# A nanobody at the helical site of glycyl-tRNA synthetase α

A cysteine near the end of a helix lies at the centre of this site on the alpha subunit of glycyl-tRNA synthetase from Gammaproteobacteria. An aspartate, the chain's first methionine and the largely nonpolar face of another helix surround it. All structures and outcomes here are computed, and although plausible, they remain untested by experiment.

Target sequence, possibly a single domain: MALTDNPEVNALIDRLCAEGCTVVQEYILALESGTEHPAYAHLDTAGRRLLLAELRAIMAVYESQG

Starting binder, a 125-residue nanobody: QVQLVESGGGSVQAGGSLRLSCVASGDTFKLFYMGWFRQAPGKEREGVAALFLIRGSPYYADSVKGRFTVSLDNAKNTVYLQMNSLKPEDTALYYCAASRRFTSSTLDPEKYDYWGQGTQVTVSA

Co-folded model of the target and the binder:
Amino acid sequence: MALTDNPEVNALIDRLCAEGCTVVQEYILALESGTEHPAYAHLDTAGRRLLLAELRAIMAVYESQG
Amino acid sequence: QVQLVESGGGSVQAGGSLRLSCVASGDTFKLFYMGWFRQAPGKEREGVAALFLIRGSPYYADSVKGRFTVSLDNAKNTVYLQMNSLKPEDTALYYCAASRRFTSSTLDPEKYDYWGQGTQVTVSA
Repeated sequence: MALTDNPEVNALIDRLCAEGCTVVQEYILALESGTEHPAYAHLDTAGRRLLLAELRAIMAVYESQG
Repeated sequence: QVQLVESGGGSVQAGGSLRLSCVASGDTFKLFYMGWFRQAPGKEREGVAALFLIRGSPYYADSVKGRFTVSLDNAKNTVYLQMNSLKPEDTALYYCAASRRFTSSTLDPEKYDYWGQGTQVTVSA
């Protein structure tokens, strides 16, 4: 998958993926619900939307493989 | 089943470079990590570098950061380990490994399902 144009979002995605798929899914649910979370507290609305889109894409690939 | 075949090991003087290759074959569907591990005589096997294959994200042990680069040629199902600025303490049998798990601990050998035979790297002072 391609990197985003936001280096801060890219670094966060890599850190979250290293924690595993359960953690990634938890962050997706938090972002979707508008819940604040320390991991993305520093991101503005655009950064959070970008983060959510990328995490969703990663999980879609993982789930399609099974 | 997945087969992993390492190559590129050898002897080099300190400060030198080597590039290891690992070719994956067989049922490579649903592999999420490929990584490099090493074991020196009398020591535990330790993680060196890994790639999260969905995103191509690299992860490194602190001892190799800035010196080693892990990469993937997806067309050839080959993972590389470029090792620069080699030190005698890098001397070890290097293993390629692969995992079907999207779980924590990217450099934990217990999380890896498939292993190569190993290729020896010897770095002389």

Numbering runs sequentially along each chain, without an antibody scheme. Each step makes replacements in the binder and is compared with the parent sequence, the best design up to that point.

## CDR1 and CDR2 against the helices

Step 1 combines Arg55→Gln and Ser57→Ala in CDR2. Arg55 forms a salt bridge with target Asp14 and lies against Ile13 and Ile58, while Ser57 hydrogen-bonds to the same aspartate. The variant ranks far lower, and the model cannot place it reliably. Losing both a positive charge and a hydroxyl probably leaves the carboxylate poorly paired, though their shares cannot be separated.

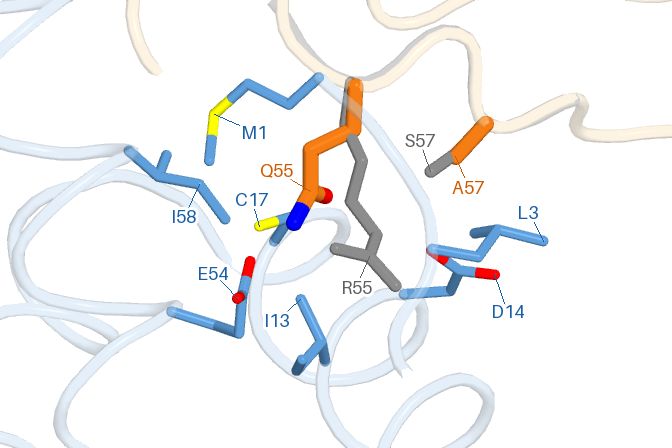
Arg55→Gln and Ser57→Ala overlaid on the parent pose near target Ile13, Asp14 and Ile58, with old side chains gray, new ones orange and target residues blue. Dashes in these pictures mark polar contacts in a single prediction; the text counts only contacts that most of the models share.

Step 2 is Lys30→Ile in CDR1, where the lysine rests against target Gln65. Predicted affinity decreases sharply, and the binding mode becomes uncertain. A branched, nonpolar side chain may suit this polar helix end poorly, but the one known contact hardly explains so large an effect.

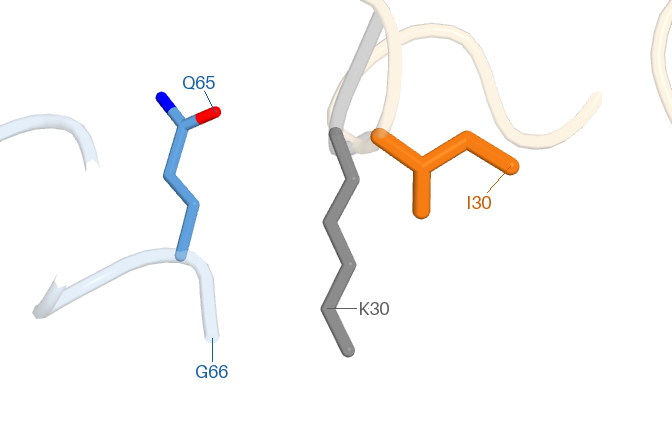
Lys30→Ile overlaid on the parent pose beside target Gln65 and Gly66.

Step 3 is Ile54→Leu in CDR2. The isoleucine shares a backbone hydrogen bond with target Met1 and packs against Met1, Ile58, Val61 and Tyr62. Computed binding goes down, with no dependable pose. Leucine is equally nonpolar, so its different branching may matter in this parent sequence.

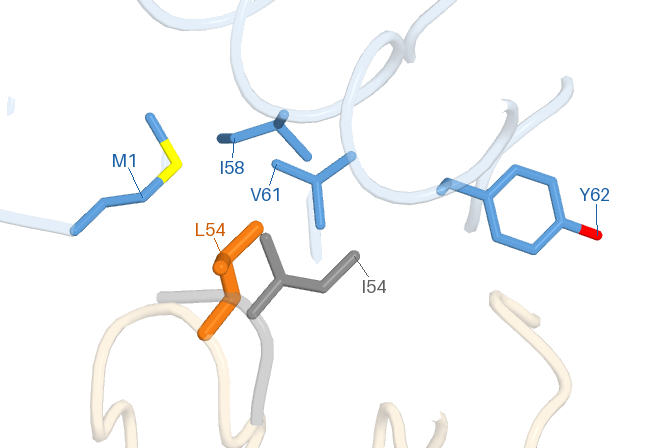
Ile54→Leu with target Met1, Ile58, Val61 and Tyr62.

Step 4 introduces Arg55→Tyr and Ser57→His, again at the side chains paired with target Asp14. The result is far inferior by the score and has no well-defined placement. Both rings can donate hydrogen bonds, but they are bulky and neither is reliably charged, which probably makes them poor partners here.

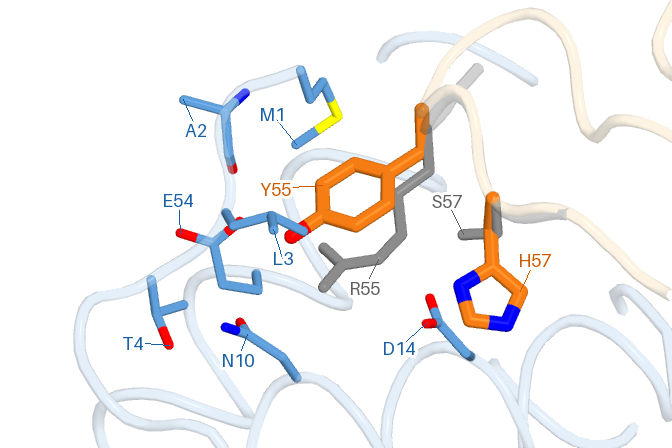
Arg55→Tyr and Ser57→His overlaid on the parent pose near target Met1, Asn10, Asp14 and Glu54.

## Around target Cys17 to Gly20

Step 5 pairs Phe29→Leu in CDR1 with Ser104→Gly in CDR3. Phe29 only grazes target Gln65, and Ser104 lies against target Glu19. The variant ranks higher and becomes the parent sequence. Leu29 remains peripheral, Gly104 brushes target Ala18, Glu19 and Gly20, and binder Ser105 gains a backbone hydrogen bond to Ala18. Glycine may let the loop settle against the helix end, although neither replacement is tested alone.

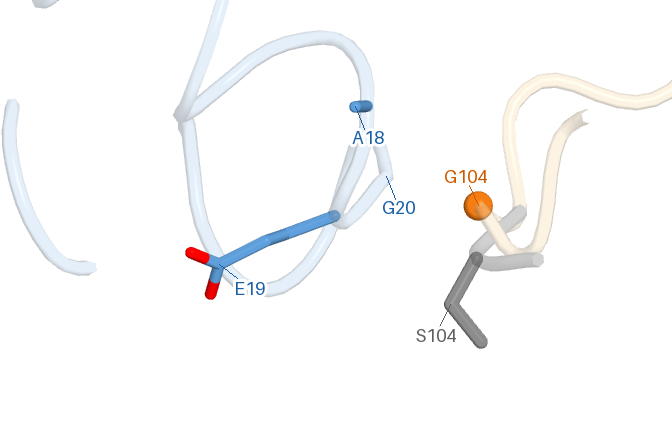
Ser104→Gly with target Ala18, Glu19 and Gly20.

Step 6 makes Gly104→Ser and Thr106→Ser. The glycine lightly touches target Ala18 to Gly20, and the threonine packs against Ala18. Predicted affinity decreases. Ser104 again meets Glu19, while Ser106 keeps no stable contact. Either a stiffer loop or the loss of the threonine methyl could be responsible.

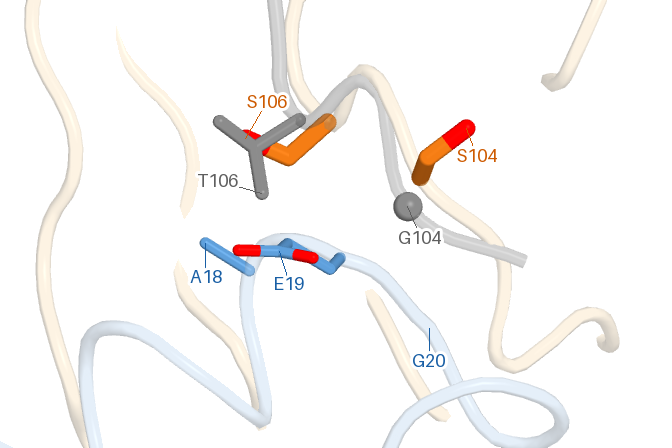
Gly104→Ser and Thr106→Ser with target Ala18, Glu19 and Gly20.

Step 7 combines Phe52→Val with Gly104→Tyr. Phe52, in CDR2, covers target Cys17 and Ile58, and Gly104 skims the helix end. Computed binding goes down steeply, and no trustworthy complex emerges. Valine may leave a central cavity, tyrosine may crowd the CDR3 loop, or both.

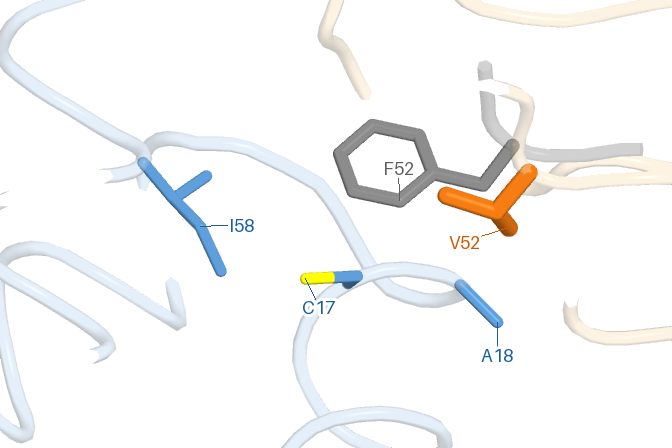
Phe52→Val with target Cys17, Ala18 and Ile58.

## The nonpolar patch and its neighbours

Step 8 makes Ile54→Leu together with Thr103→Arg in CDR3. In this parent sequence Ile54 contacts target Met1, Ile58 and Val61, while Thr103 only skirts target Glu19 and Gly20. The pair is inferior by the score. Leu54 keeps the packing but loses the backbone bond to Met1, and binder Arg55 leaves Ile58. Arg103 forms no salt bridge with Glu19, so its charge apparently brings little.

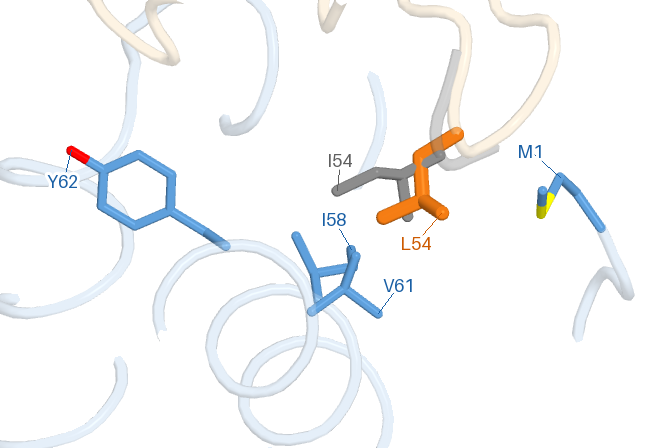
Ile54→Leu with target Met1, Ile58, Val61 and Tyr62.

Step 9 is Ile54→Thr, at the residue lying on target Met1, Ile58 and Val61. It ranks much lower. Thr54 retains the backbone bond and packing with Met1 but reaches neither Ile58 nor Val61, and a new contact from binder Phe32 to Val61 does not compensate. The patch seems to need a larger, fully nonpolar side chain.

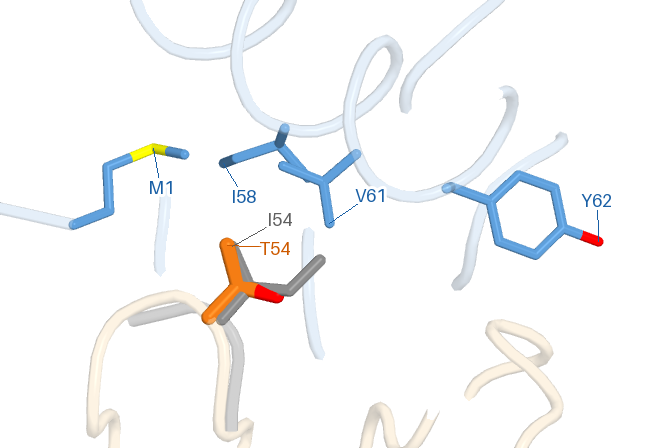
Ile54→Thr with target Met1, Ile58, Val61 and Tyr62.

Step 10 makes Ile54→Leu alone, against the same target residues. Predicted affinity is essentially unchanged, and Ile54 stays. Leu54 keeps the backbone bond and touches Met1 and Val61, though both it and binder Arg55 lose Ile58. Given step 3, tolerance of leucine appears to depend on the rest of the binder. The decline in step 8 probably reflects Arg103 or the combination.

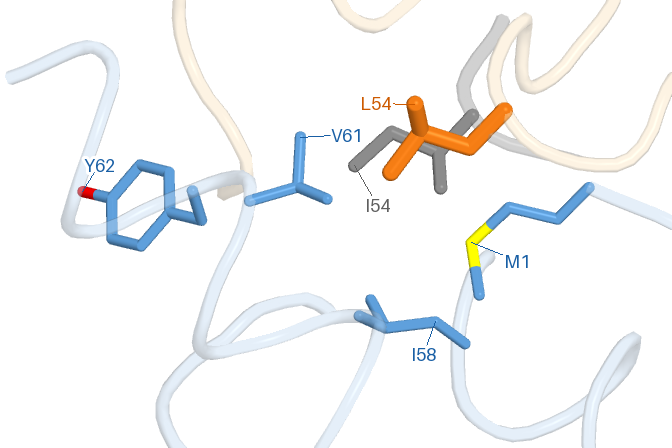
Ile54→Leu as a single replacement, with target Met1, Ile58, Val61 and Tyr62.

## Target Asp14 and the flanking loops

Step 11 combines Arg55→Phe and Tyr59→Phe. Arg55 holds the salt bridge to target Asp14, while Tyr59 hydrogen-bonds to that residue's backbone and rests on Ala18. The variant is greatly inferior by the score, and its orientation is unresolved. Phenylalanine can supply neither polar interaction, a likely cause of the decline.

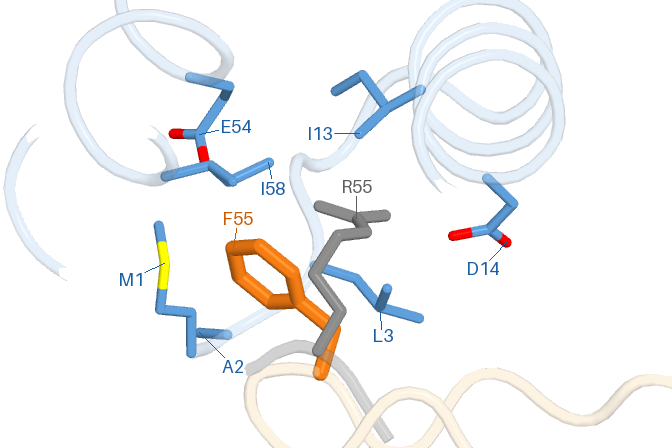
Arg55→Phe overlaid on the parent pose near target Ile13, Asp14 and Ile58.

Step 12 is Arg55→Lys, at the side chain spanning target Ile13, Asp14 and Ile58. Computed binding goes down markedly, without a credible pose. Charge alone thus appears insufficient. Arginine's longer reach and flat guanidinium group may be needed to engage the carboxylate while covering nonpolar surface.

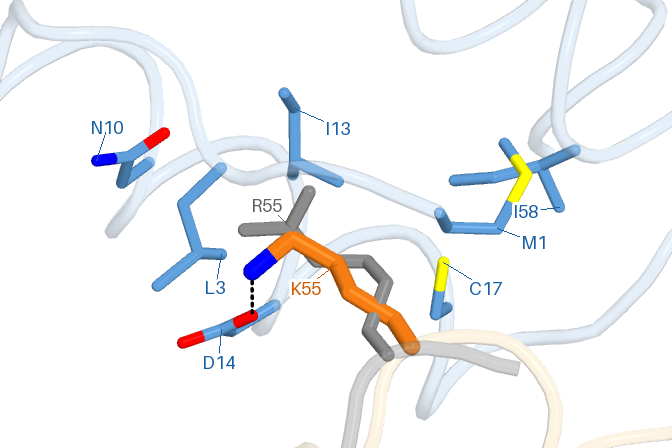
Arg55→Lys with target Asn10, Ile13, Asp14 and Ile58.

Step 13 is Leu31→Ile, at a CDR1 residue with no persistent target contact. The variant ranks about level and is not retained. Ile31 also stays clear of the target, which probably explains the indifference. Binder Arg55 loses its contact with target Ile58 at no evident cost.

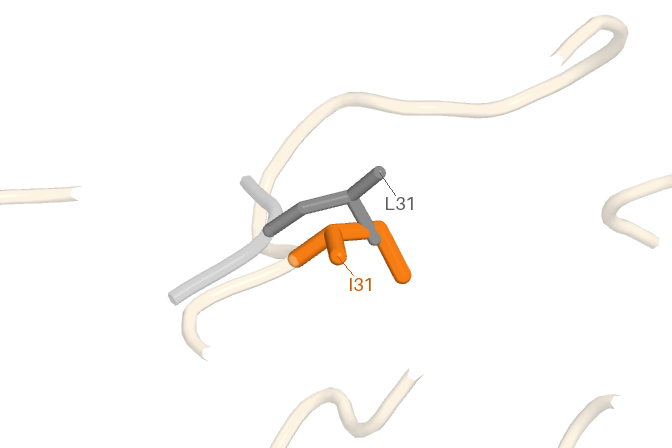
Leu31→Ile, with no target residue near enough to be drawn.

Step 14 is Tyr59→Pro, where the tyrosine bonds to the target Asp14 backbone and covers Ala18. Predicted affinity decreases greatly, and the model settles on no reliable arrangement. Proline lacks the hydroxyl and aromatic surface, and it may also distort the strand leaving CDR2.

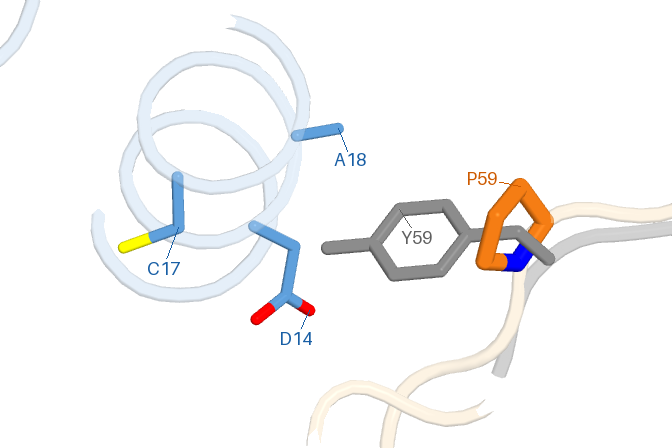
Tyr59→Pro with target Asp14, Cys17 and Ala18.

## The two helix ends and the CDR2 contact

Step 15 is Phe32→Trp in CDR1, where the phenylalanine lies against target Tyr62 and Gln65. Computed binding goes up, and the variant becomes the parent sequence. Trp32 keeps both contacts, extends to Val61 and hydrogen-bonds to Gln65. The broader ring and its NH group plausibly suit this mixed surface, outweighing the loss of target Ile58 contacts by binder Phe52, Ile54 and Arg55.

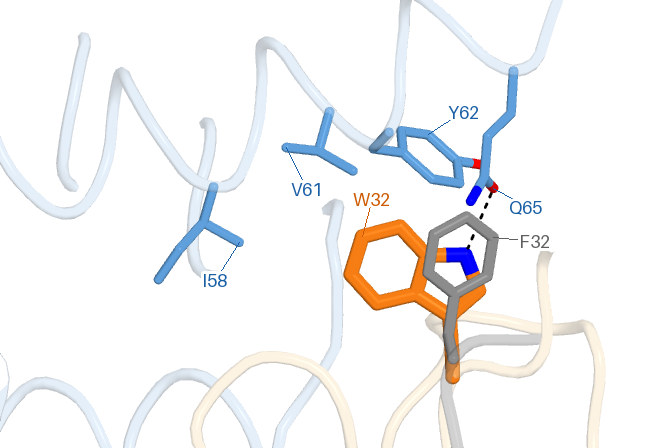
Phe32→Trp with target Ile58, Val61, Tyr62 and Gln65.

Step 16 is Ser105→Asp in CDR3, where the serine makes a backbone hydrogen bond with target Ala18. The two designs are comparable by the score, so the parent sequence stands. Asp105 keeps the bond and adds nothing, consistent with a contact that uses only the main chain.

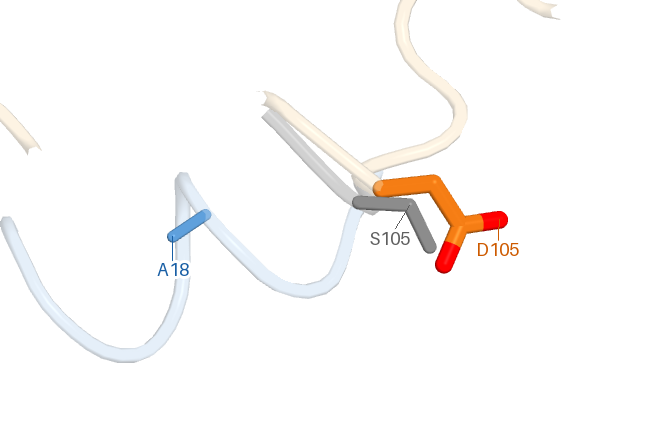
Ser105→Asp with target Ala18.

Step 17 makes Arg55→Lys in the parent sequence carrying Trp32, where the arginine touches target Ile13 and pairs with Asp14. The variant ranks far lower and cannot be positioned with confidence. The preference for arginine persists even without its Ile58 contact, which points to its fit at Asp14 and Ile13.

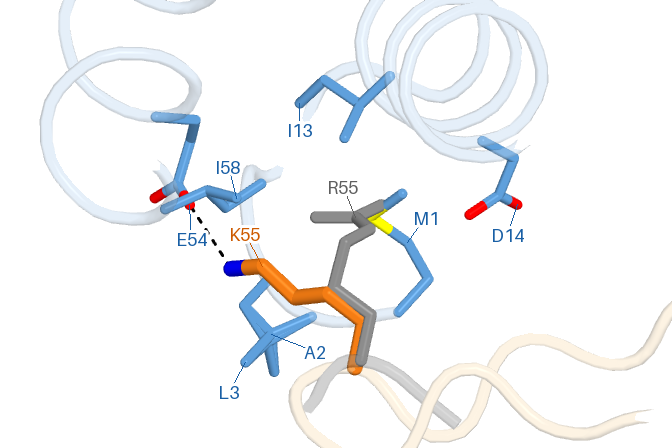
Arg55→Lys overlaid on the parent pose near target Ile13, Asp14 and Glu54.

Step 18 is Ser105→Gly, at the residue whose backbone bonds to target Ala18. Predicted affinity increases, and the replacement is kept. Gly105 makes the same bond, so the contacts do not explain the gain. Glycine may allow a less strained loop than serine or aspartate does.

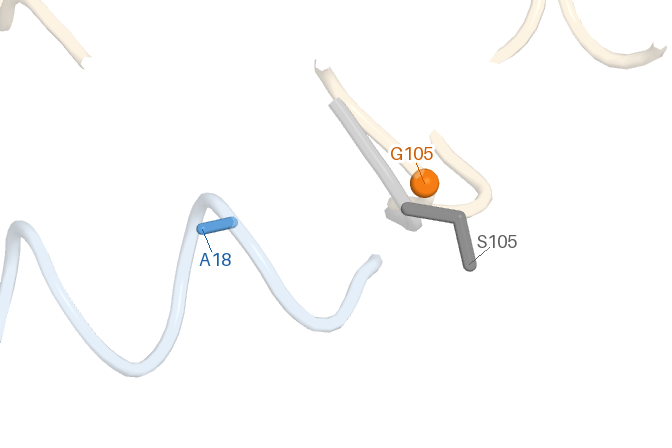
Ser105→Gly with target Ala18.

## The interface as a whole

The best design carries Phe29→Leu, Phe32→Trp, Ser104→Gly and Ser105→Gly. It ranks far higher than the starting binder, and its interface is predicted with confidence.

Final sequence: QVQLVESGGGSVQAGGSLRLSCVASGDTLKLWYMGWFRQAPGKEREGVAALFLIRGSPYYADSVKGRFTVSLDNAKNTVYLQMNSLKPEDTALYYCAASRRFTGGTLDPEKYDYWGQGTQVTVSA

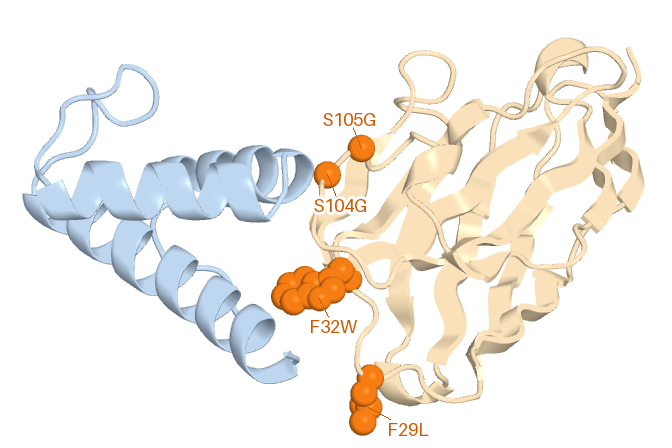
The whole final complex, with the target pale blue, the binder pale orange and side chains that differ from the start as orange spheres.

The predictions favor a polar cluster at target Asp14, made of binder Arg55, Ser57 and Tyr59. They also favor isoleucine at binder position 54 against target Met1 and Val61, with leucine tolerated only in some settings. In CDR1 they prefer tryptophan at 32 for target Val61, Tyr62 and Gln65, with Lys30 beside it.

Binder Tyr33, Phe52 and Phe102 surround target Cys17, and Phe102 also reaches Gly20, Cys21, Ile58 and Tyr62. Tyr33 and Phe102 are never replaced, so their importance is inferred from contacts alone. At target Ala18, the predictions favor a close backbone approach, with glycine at binder position 105, probably also at 104, and Thr106 alongside.

They disfavor exchanging binder Arg55 even for lysine, threonine at 54, isoleucine at 30 and proline at 59. Shrinking Phe52 or Thr106 and adding bulk at 103 or 104 also look unfavorable, although that evidence comes only from paired replacements.